# Fitting an antibody to a PepSY domain-containing protein

How does a binder grip a surface that is both positively charged and oily? This site, on a PepSY domain-containing protein from Bryobacterales, sets helical arginines and a nearby lysine beside aromatic and aliphatic side chains. Covering hydrocarbon is favorable, but taking water away from a charge is costly unless a polar partner replaces it.

Target sequence: MDSGSISPVVTSLAASAANSPKPSERMTEHRELIQAVRALNGAEVFGQDEELTFQLDRDTHRPVLRIVDRKTGEVLKQVPPESVLRWARRLNTP

Starting antibody Fv: VH: EVQLVESGGGLVQPGGSLRLSCAASGFDIDIFEDNWVRQAPGKGLEWVSWIIVLFNLTYYADSVKGRFTISRDNAKNSLSLQMNSLRDEDTAVYYCARESSDSDEYDLSVWGQGTTVTVSS VL: DIQMTQSPSSVSASVGDRVTITCRASQGIGNYLAWYQQKPGKAPKFLIYAASSLQSGVPSRFSGSGSGTDFTLTISSLQPEDFATYYCLQLHSRPFTFGGGTKVEIK

A model of the two together, with the target as the first chain:
Amino acid sequence: MDSGSISPVVTSLAASAANSPKPSERMTEHRELIQAVRALNGAEVFGQDEELTFQLDRDTHRPVLRIVDRKTGEVLKQVPPESVLRWARRLNTP
Amino acid sequence: EVQLVESGGGLVQPGGSLRLSCAASGFDIDIFEDNWVRQAPGKGLEWVSWIIVLFNLTYYADSVKGRFTISRDNAKNSLSLQMNSLRDEDTAVYYCARESSDSDEYDLSVWGQGTTVTVSS
Amino acid sequence: DIQMTQSPSSVSASVGDRVTITCRASQGIGNYLAWYQQKPGKAPKFLIYAASSLQSGVPSRFSGSGSGTDFTLTISSLQPEDFATYYCLQLHSRPFTFGGGTKVEIK
């Protein structure tokens, strides 16, 4: 099972509470942030050996953004969602 | 409390060089977008340079391009501005300034106290 | 490059006056506009981000408005500590550019 896949995050959302929004509603709530993660990884701004990952905290449902080593899965740094959004906008504007 | 401290200013002759430093105290975070901004005596603010350390990306004002280099000091959580081929018009107070990590809006919210560079014969 | 035209360059005013400062961008910058206050010998103080959002700790007599190309900073009732130079800054596109500044002086 790919640790970077969308399934673990979606499954975590679906399993977290009986009254939680459906997975599609949670993805919509974070669509801009997930698109920012994809844009930054697609531009390889962290190099070829590292990538940015998106997860939701199981208890708080807040976004957790981490830079990880692609080979080992080691978490190198946690970054604020707000910074990720700003960085992605920088890629799209001169 | 101010989180950024500039140093390295001084008096230098035209054609000389100086290296400014910007130290971040209180936090060990290297995710910021960092800027140098200068102000000549009696003049307005002029943006000089920008870096995102994580992306290894830099940008320079045309007035300093090719003469100034912004970089990270690997020994400490600090930034530096190497200034070469200095001219009289480079005389200014130099500020480092940083965008906040706690907002998804662009800002330049954190400023150092400034360090003075004087280029004079 | 985006030019920021700030006006007036100076204004003489009395305590209690309403002061209005404008910035005009040479092209659309959305709401990526910040305002700063600077007193002599000090670093600029951050006032407003996103054209209209007041930074924490900034008095409510300060307000910002505008989007696109035309922006305004308003001080609704000038206080003695508000005599300073004010700058706008566009953060839309590099190179980032300041307005020329507006010096607010005692009349």

All structures and outcomes here are computed predictions, with no experimental test behind them. Numbering runs sequentially along each chain, and antibody residues are marked heavy or light.

In the starting design, our first lead, heavy D30, E33, E99 and D104 pair with target K77, R90, R86 and R89, respectively. Heavy L54 and F55 cover target F46 and W87.

## Heavy E33L

Does this variant bind more tightly or more loosely than the current lead?

Result: More loosely, by prediction. Heavy E33 forms a salt bridge with target R90, and with leucine the antibody has no reliable placement. The cost may lie in an uncompensated loss of that pair, or in leucine's shape. The lead is unchanged.

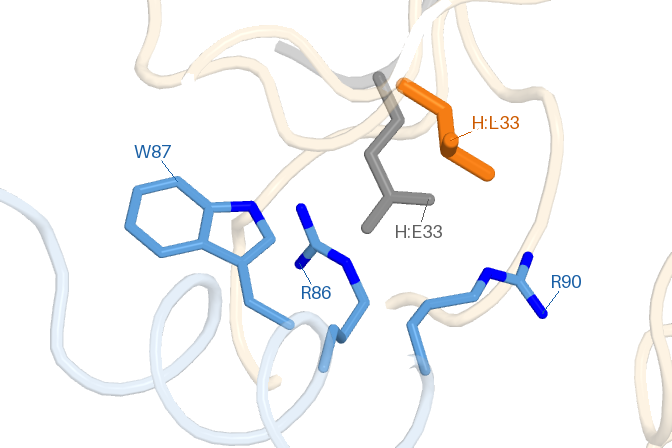
Heavy E33L laid onto the earlier pose near target R86, W87 and R90, with the old side chain gray, the new orange and the target blue. Each close-up shows one of several predicted models, with close polar atoms joined by dashes; the discussion ignores those that don't recur across predictions.

## Heavy Y106W

How is binding affected by a larger ring here?

Result: Negatively, in the model. Heavy Y106 lies against target R86 and R90 and hydrogen-bonds to their backbone. Tryptophan is bulkier and lacks the hydroxyl, either of which could explain why its binding geometry is uncertain. Tyrosine stays.

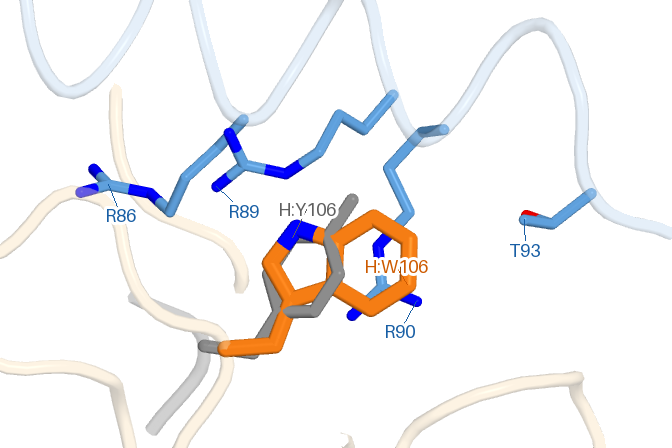
Heavy Y106W with target R86, R89, R90 and T93.

## Heavy E99T

What does this replacement do to the interaction?

Result: It is predicted to loosen it. Heavy E99 makes a salt bridge with target R86, which short, neutral threonine cannot reproduce. No dependable complex emerges, and glutamate is kept.

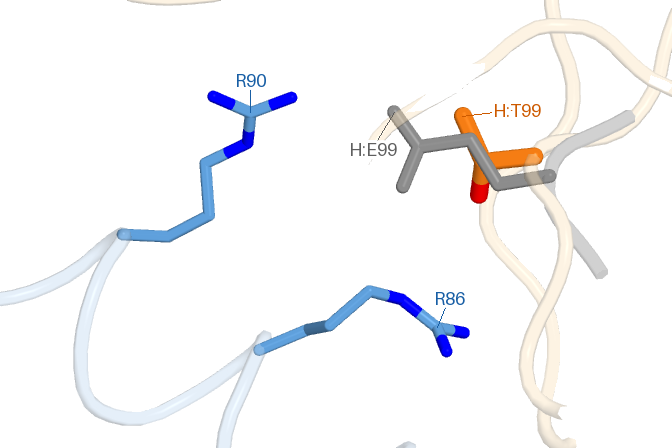
Heavy E99T laid onto the earlier pose, beside target R86 and R90.

## Light H92E

Would an acid here be a gain or a loss for binding?

Result: A predicted loss. Light H92 only grazes target R90 and T93, and the variant's placement is unresolved, so the contacts offer little explanation. The replacement is dropped.

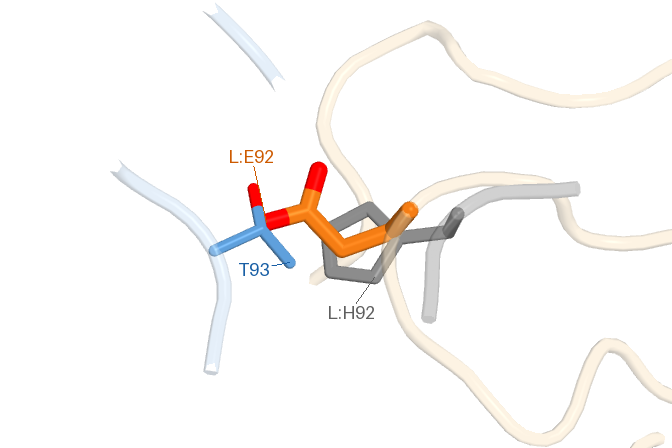
Light H92E beside target T93.

## Heavy E99L

Does leucine give a tighter or a looser hold than the current lead has?

Result: A looser one, as modelled. The bridge to target R86 is again removed, and the pose is again doubtful. Both a polar and an oily neutral residue fall short, suggesting that the charge matters. Heavy E99 remains.

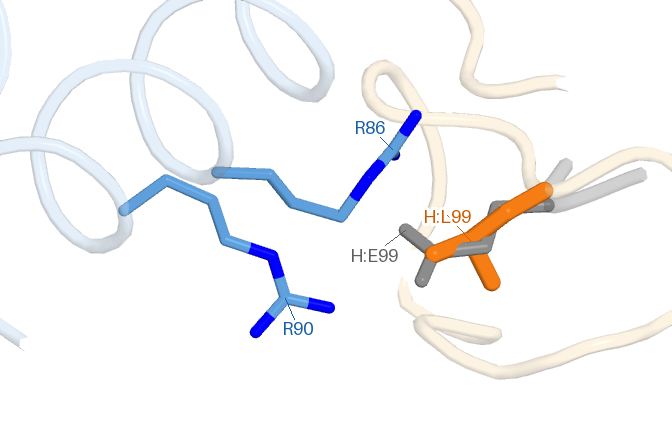
Heavy E99L laid onto the earlier pose, beside target R86 and R90.

## Heavy I31F

How does binding respond to phenylalanine?

Result: Predicted binding hardly moves. Heavy I31 rests on target P80 and W87, whereas phenylalanine finds no lasting partner. Elsewhere, heavy D30 settles against target K77 and heavy I52 against target W87, while heavy Y106 loses its hydrogen bond to the target R90 backbone. These shifts may cancel. The lead stands.

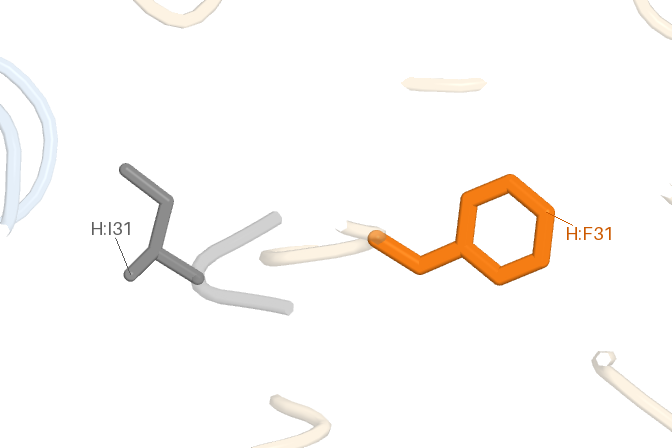
Heavy I31F, with the old binder laid onto the new pose.

## Light H92Y

What does tyrosine do to the interaction?

Result: Nothing notable; it is expected to hold. Histidine's glancing contacts give way to packing against target P94, which light S93 also joins. The added contact at this edge apparently buys little, and the variant is not carried forward.

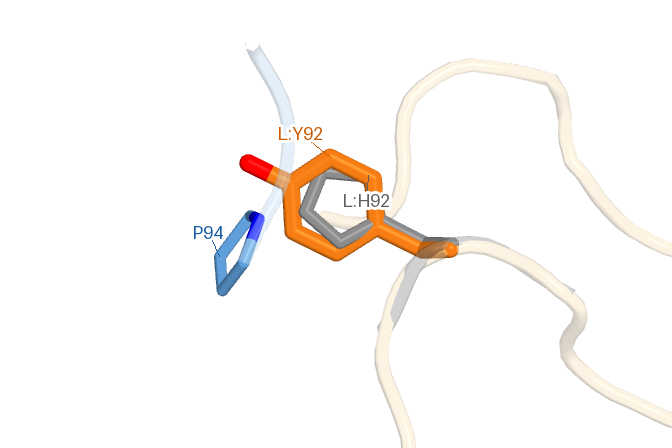
Light H92Y near target P94, with the old binder laid onto the new pose.

## Heavy I31D/E33I

Would this pair be a gain or a loss?

Result: A computed gain. Heavy D31 keeps isoleucine's contact with target P80 and gives up W87, adding a salt bridge to target K77 and a backbone hydrogen bond with S83. Heavy I33 trades the bridge to target R90 for packing against R86, W87 and R90. Arginine has a hydrocarbon stem, so an oily neighbor can suit it.

Heavy I52 also gains contact with target W87 and R90, and heavy D102 replaces heavy S103 in a backbone hydrogen bond to target R86. Heavy D30 loses its bridge to target K77, and heavy D104 its contact with target E82. Acid and hydrocarbon seem better distributed, though neither replacement can be credited alone. This becomes the current lead.

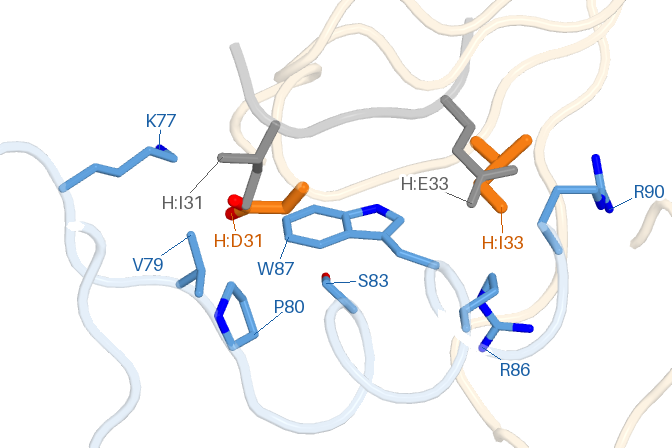
Heavy I31D/E33I among target K77, P80, S83, R86, W87 and R90.

## Light S93R

Is binding tighter or looser with arginine here?

Result: Far looser, by prediction. Light S93 only brushes target T93 and P94, and the variant has no trustworthy pose. A long cation may crowd this edge or be repelled by the basic site. Serine stays.

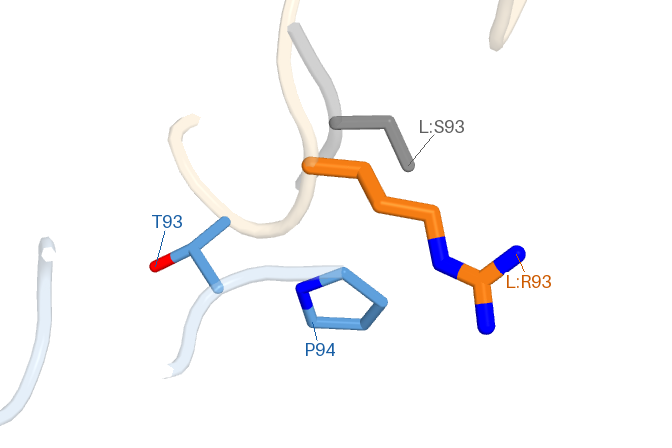
Light S93R with target T93 and P94.

## Light F96Y

How is binding affected by adding a hydroxyl?

Result: Very negatively, in the model. Light F96 presses against target R90, but the tyrosine variant cannot be placed with confidence. Perhaps the hydroxyl lacks room or a hydrogen-bond partner. Phenylalanine is retained.

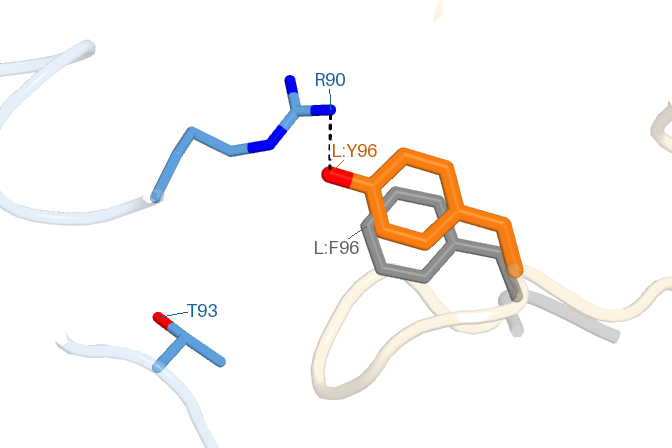
Light F96Y with target R90 and T93.

## Heavy S100P/light H92I

What do these replacements together do to the interaction?

Result: They are predicted to loosen it greatly. In the lead, heavy S100 makes a backbone hydrogen bond to target R86, and light H92 skims target T93 and P94. The variant's arrangement is unclear. Proline restricts the backbone and lacks an amide hydrogen, so it could disturb the loop, but isoleucine may also contribute. Neither is kept.

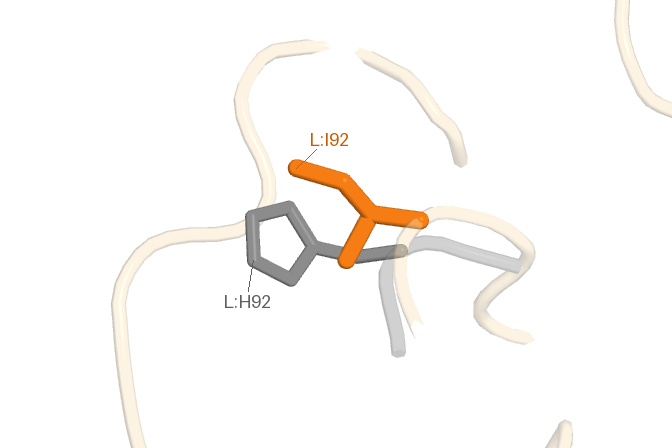
Light H92I, with the variant laid onto the earlier pose.

## Heavy L54I

Would moving the side chain's branch be a gain or a loss?

Result: A predicted gain. Both isomers touch target F46, I67, K77 and W87, so the contacts do not explain the difference. Isoleucine may fit this largely hydrophobic patch more closely. It joins the current lead.

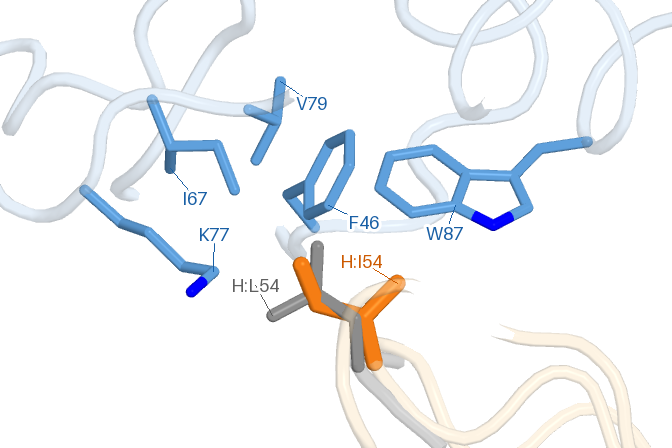
Heavy L54I with target F46, I67, K77, V79 and W87.

## Light R94L

Does this variant hold the target more tightly or more loosely?

Result: Much more loosely, as modelled. Light R94 hydrogen-bonds to the backbone of target T93 and shares a main-chain bond with target P94. Leucine's side chain cannot donate hydrogen bonds, which may be why no convincing complex forms. Arginine stays.

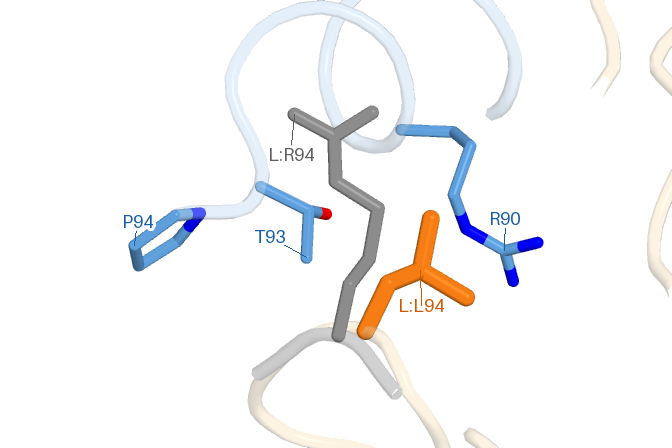
Light R94L laid onto the earlier pose, near target R90, T93 and P94.

## Light H92E

How does this replacement affect binding in the current lead?

Result: It makes no real predicted difference. Glutamate, like histidine, only grazes target T93 and P94, while light S93 gains contact with target P94. The same replacement is unfavorable in the starting design, so its effect seems to depend on the surrounding sequence. Histidine remains.

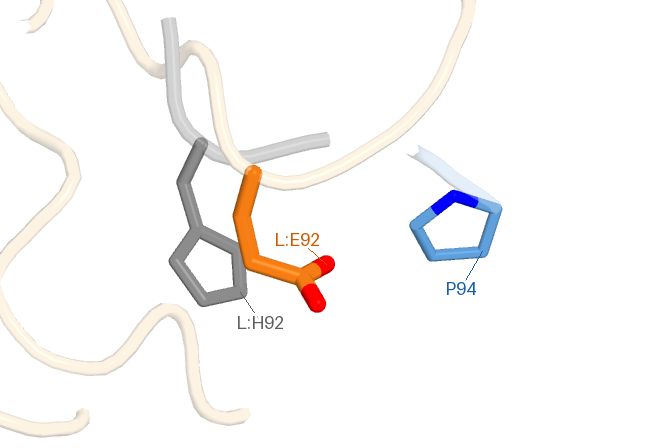
Light H92E beside target P94.

## Light P95S

What does exchanging proline for serine do to the interaction?

Result: It is predicted to tighten it greatly. Neither residue touches the target consistently. Neighboring light R94, however, gains a hydrogen bond to the backbone of target L91 and loses its main-chain bond with target P94. Removing proline's constraint plausibly lets the loop reposition this arginine. Serine is carried forward.

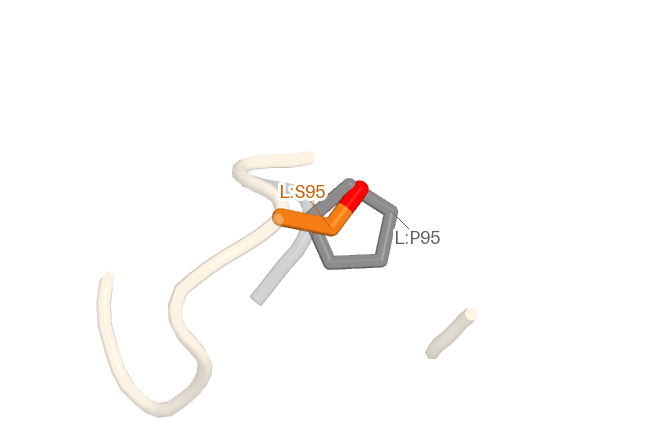
Close-up of light P95S.

## Heavy D34M

Would methionine be a gain or a loss?

Result: A computed gain. Neither side chain has a persistent target contact, but heavy S103 now lies against target R86, and heavy D104 gains a salt bridge with target R89, a pairing also seen at the start. The effect is probably indirect, perhaps through packing that supports the binding loops. Methionine is kept.

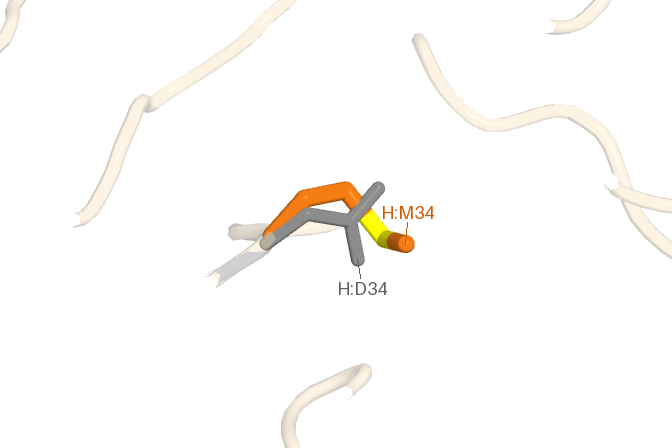
Heavy D34M, with the old binder laid onto the new pose.

## Heavy I31D/E33I/D34M/L54I with light P95S

The best design of the series, predicted to bind far better than the start, is: VH: EVQLVESGGGLVQPGGSLRLSCAASGFDIDDFIMNWVRQAPGKGLEWVSWIIVIFNLTYYADSVKGRFTISRDNAKNSLSLQMNSLRDEDTAVYYCARESSDSDEYDLSVWGQGTTVTVSS VL: DIQMTQSPSSVSASVGDRVTITCRASQGIGNYLAWYQQKPGKAPKFLIYAASSLQSGVPSRFSGSGSGTDFTLTISSLQPEDFATYYCLQLHSRSFTFGGGTKVEIK

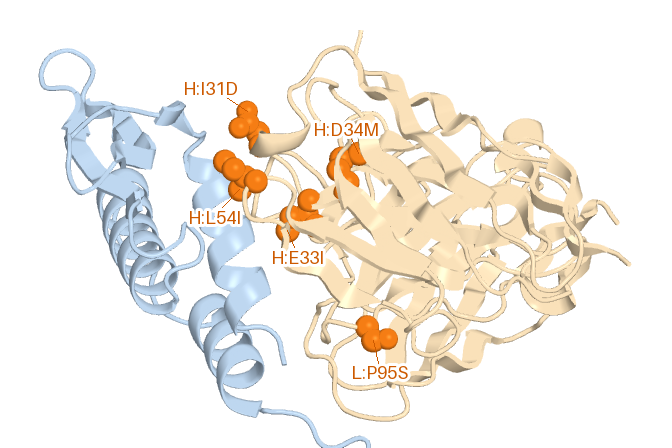
The final complex, with the target pale blue, the binder pale orange and side chains that differ from the start as orange spheres.

## What this target wants

The predictions favor acids placed where they reach the target's positive charges. In the confidently modelled final complex, heavy D28 and D31 pair with target K77, heavy E99 with target R86 and R90, and heavy D104 with target R89.

They also favor well-fitted hydrophobic side chains. Heavy I54 and F55 cover the patch around target F46 and W87, while heavy I33, W50 and I52 and light F96 surround target R90. Hydrogen bonds complete the interface, from heavy S100, D102, S103 and E105 to the target helix, and from light R94 to the backbone of target L91 and T93. Behind these contacts, serine is preferred at light 95 and methionine at heavy 34.

The models argue against neutral replacements for heavy E99, tryptophan at heavy 106, arginine at light 93, leucine at light 94, tyrosine at light 96, and the pair heavy S100P/light H92I. Although the site is basic, an extra acid at light 92 brings no predicted benefit: charge appears to help where it has a partner.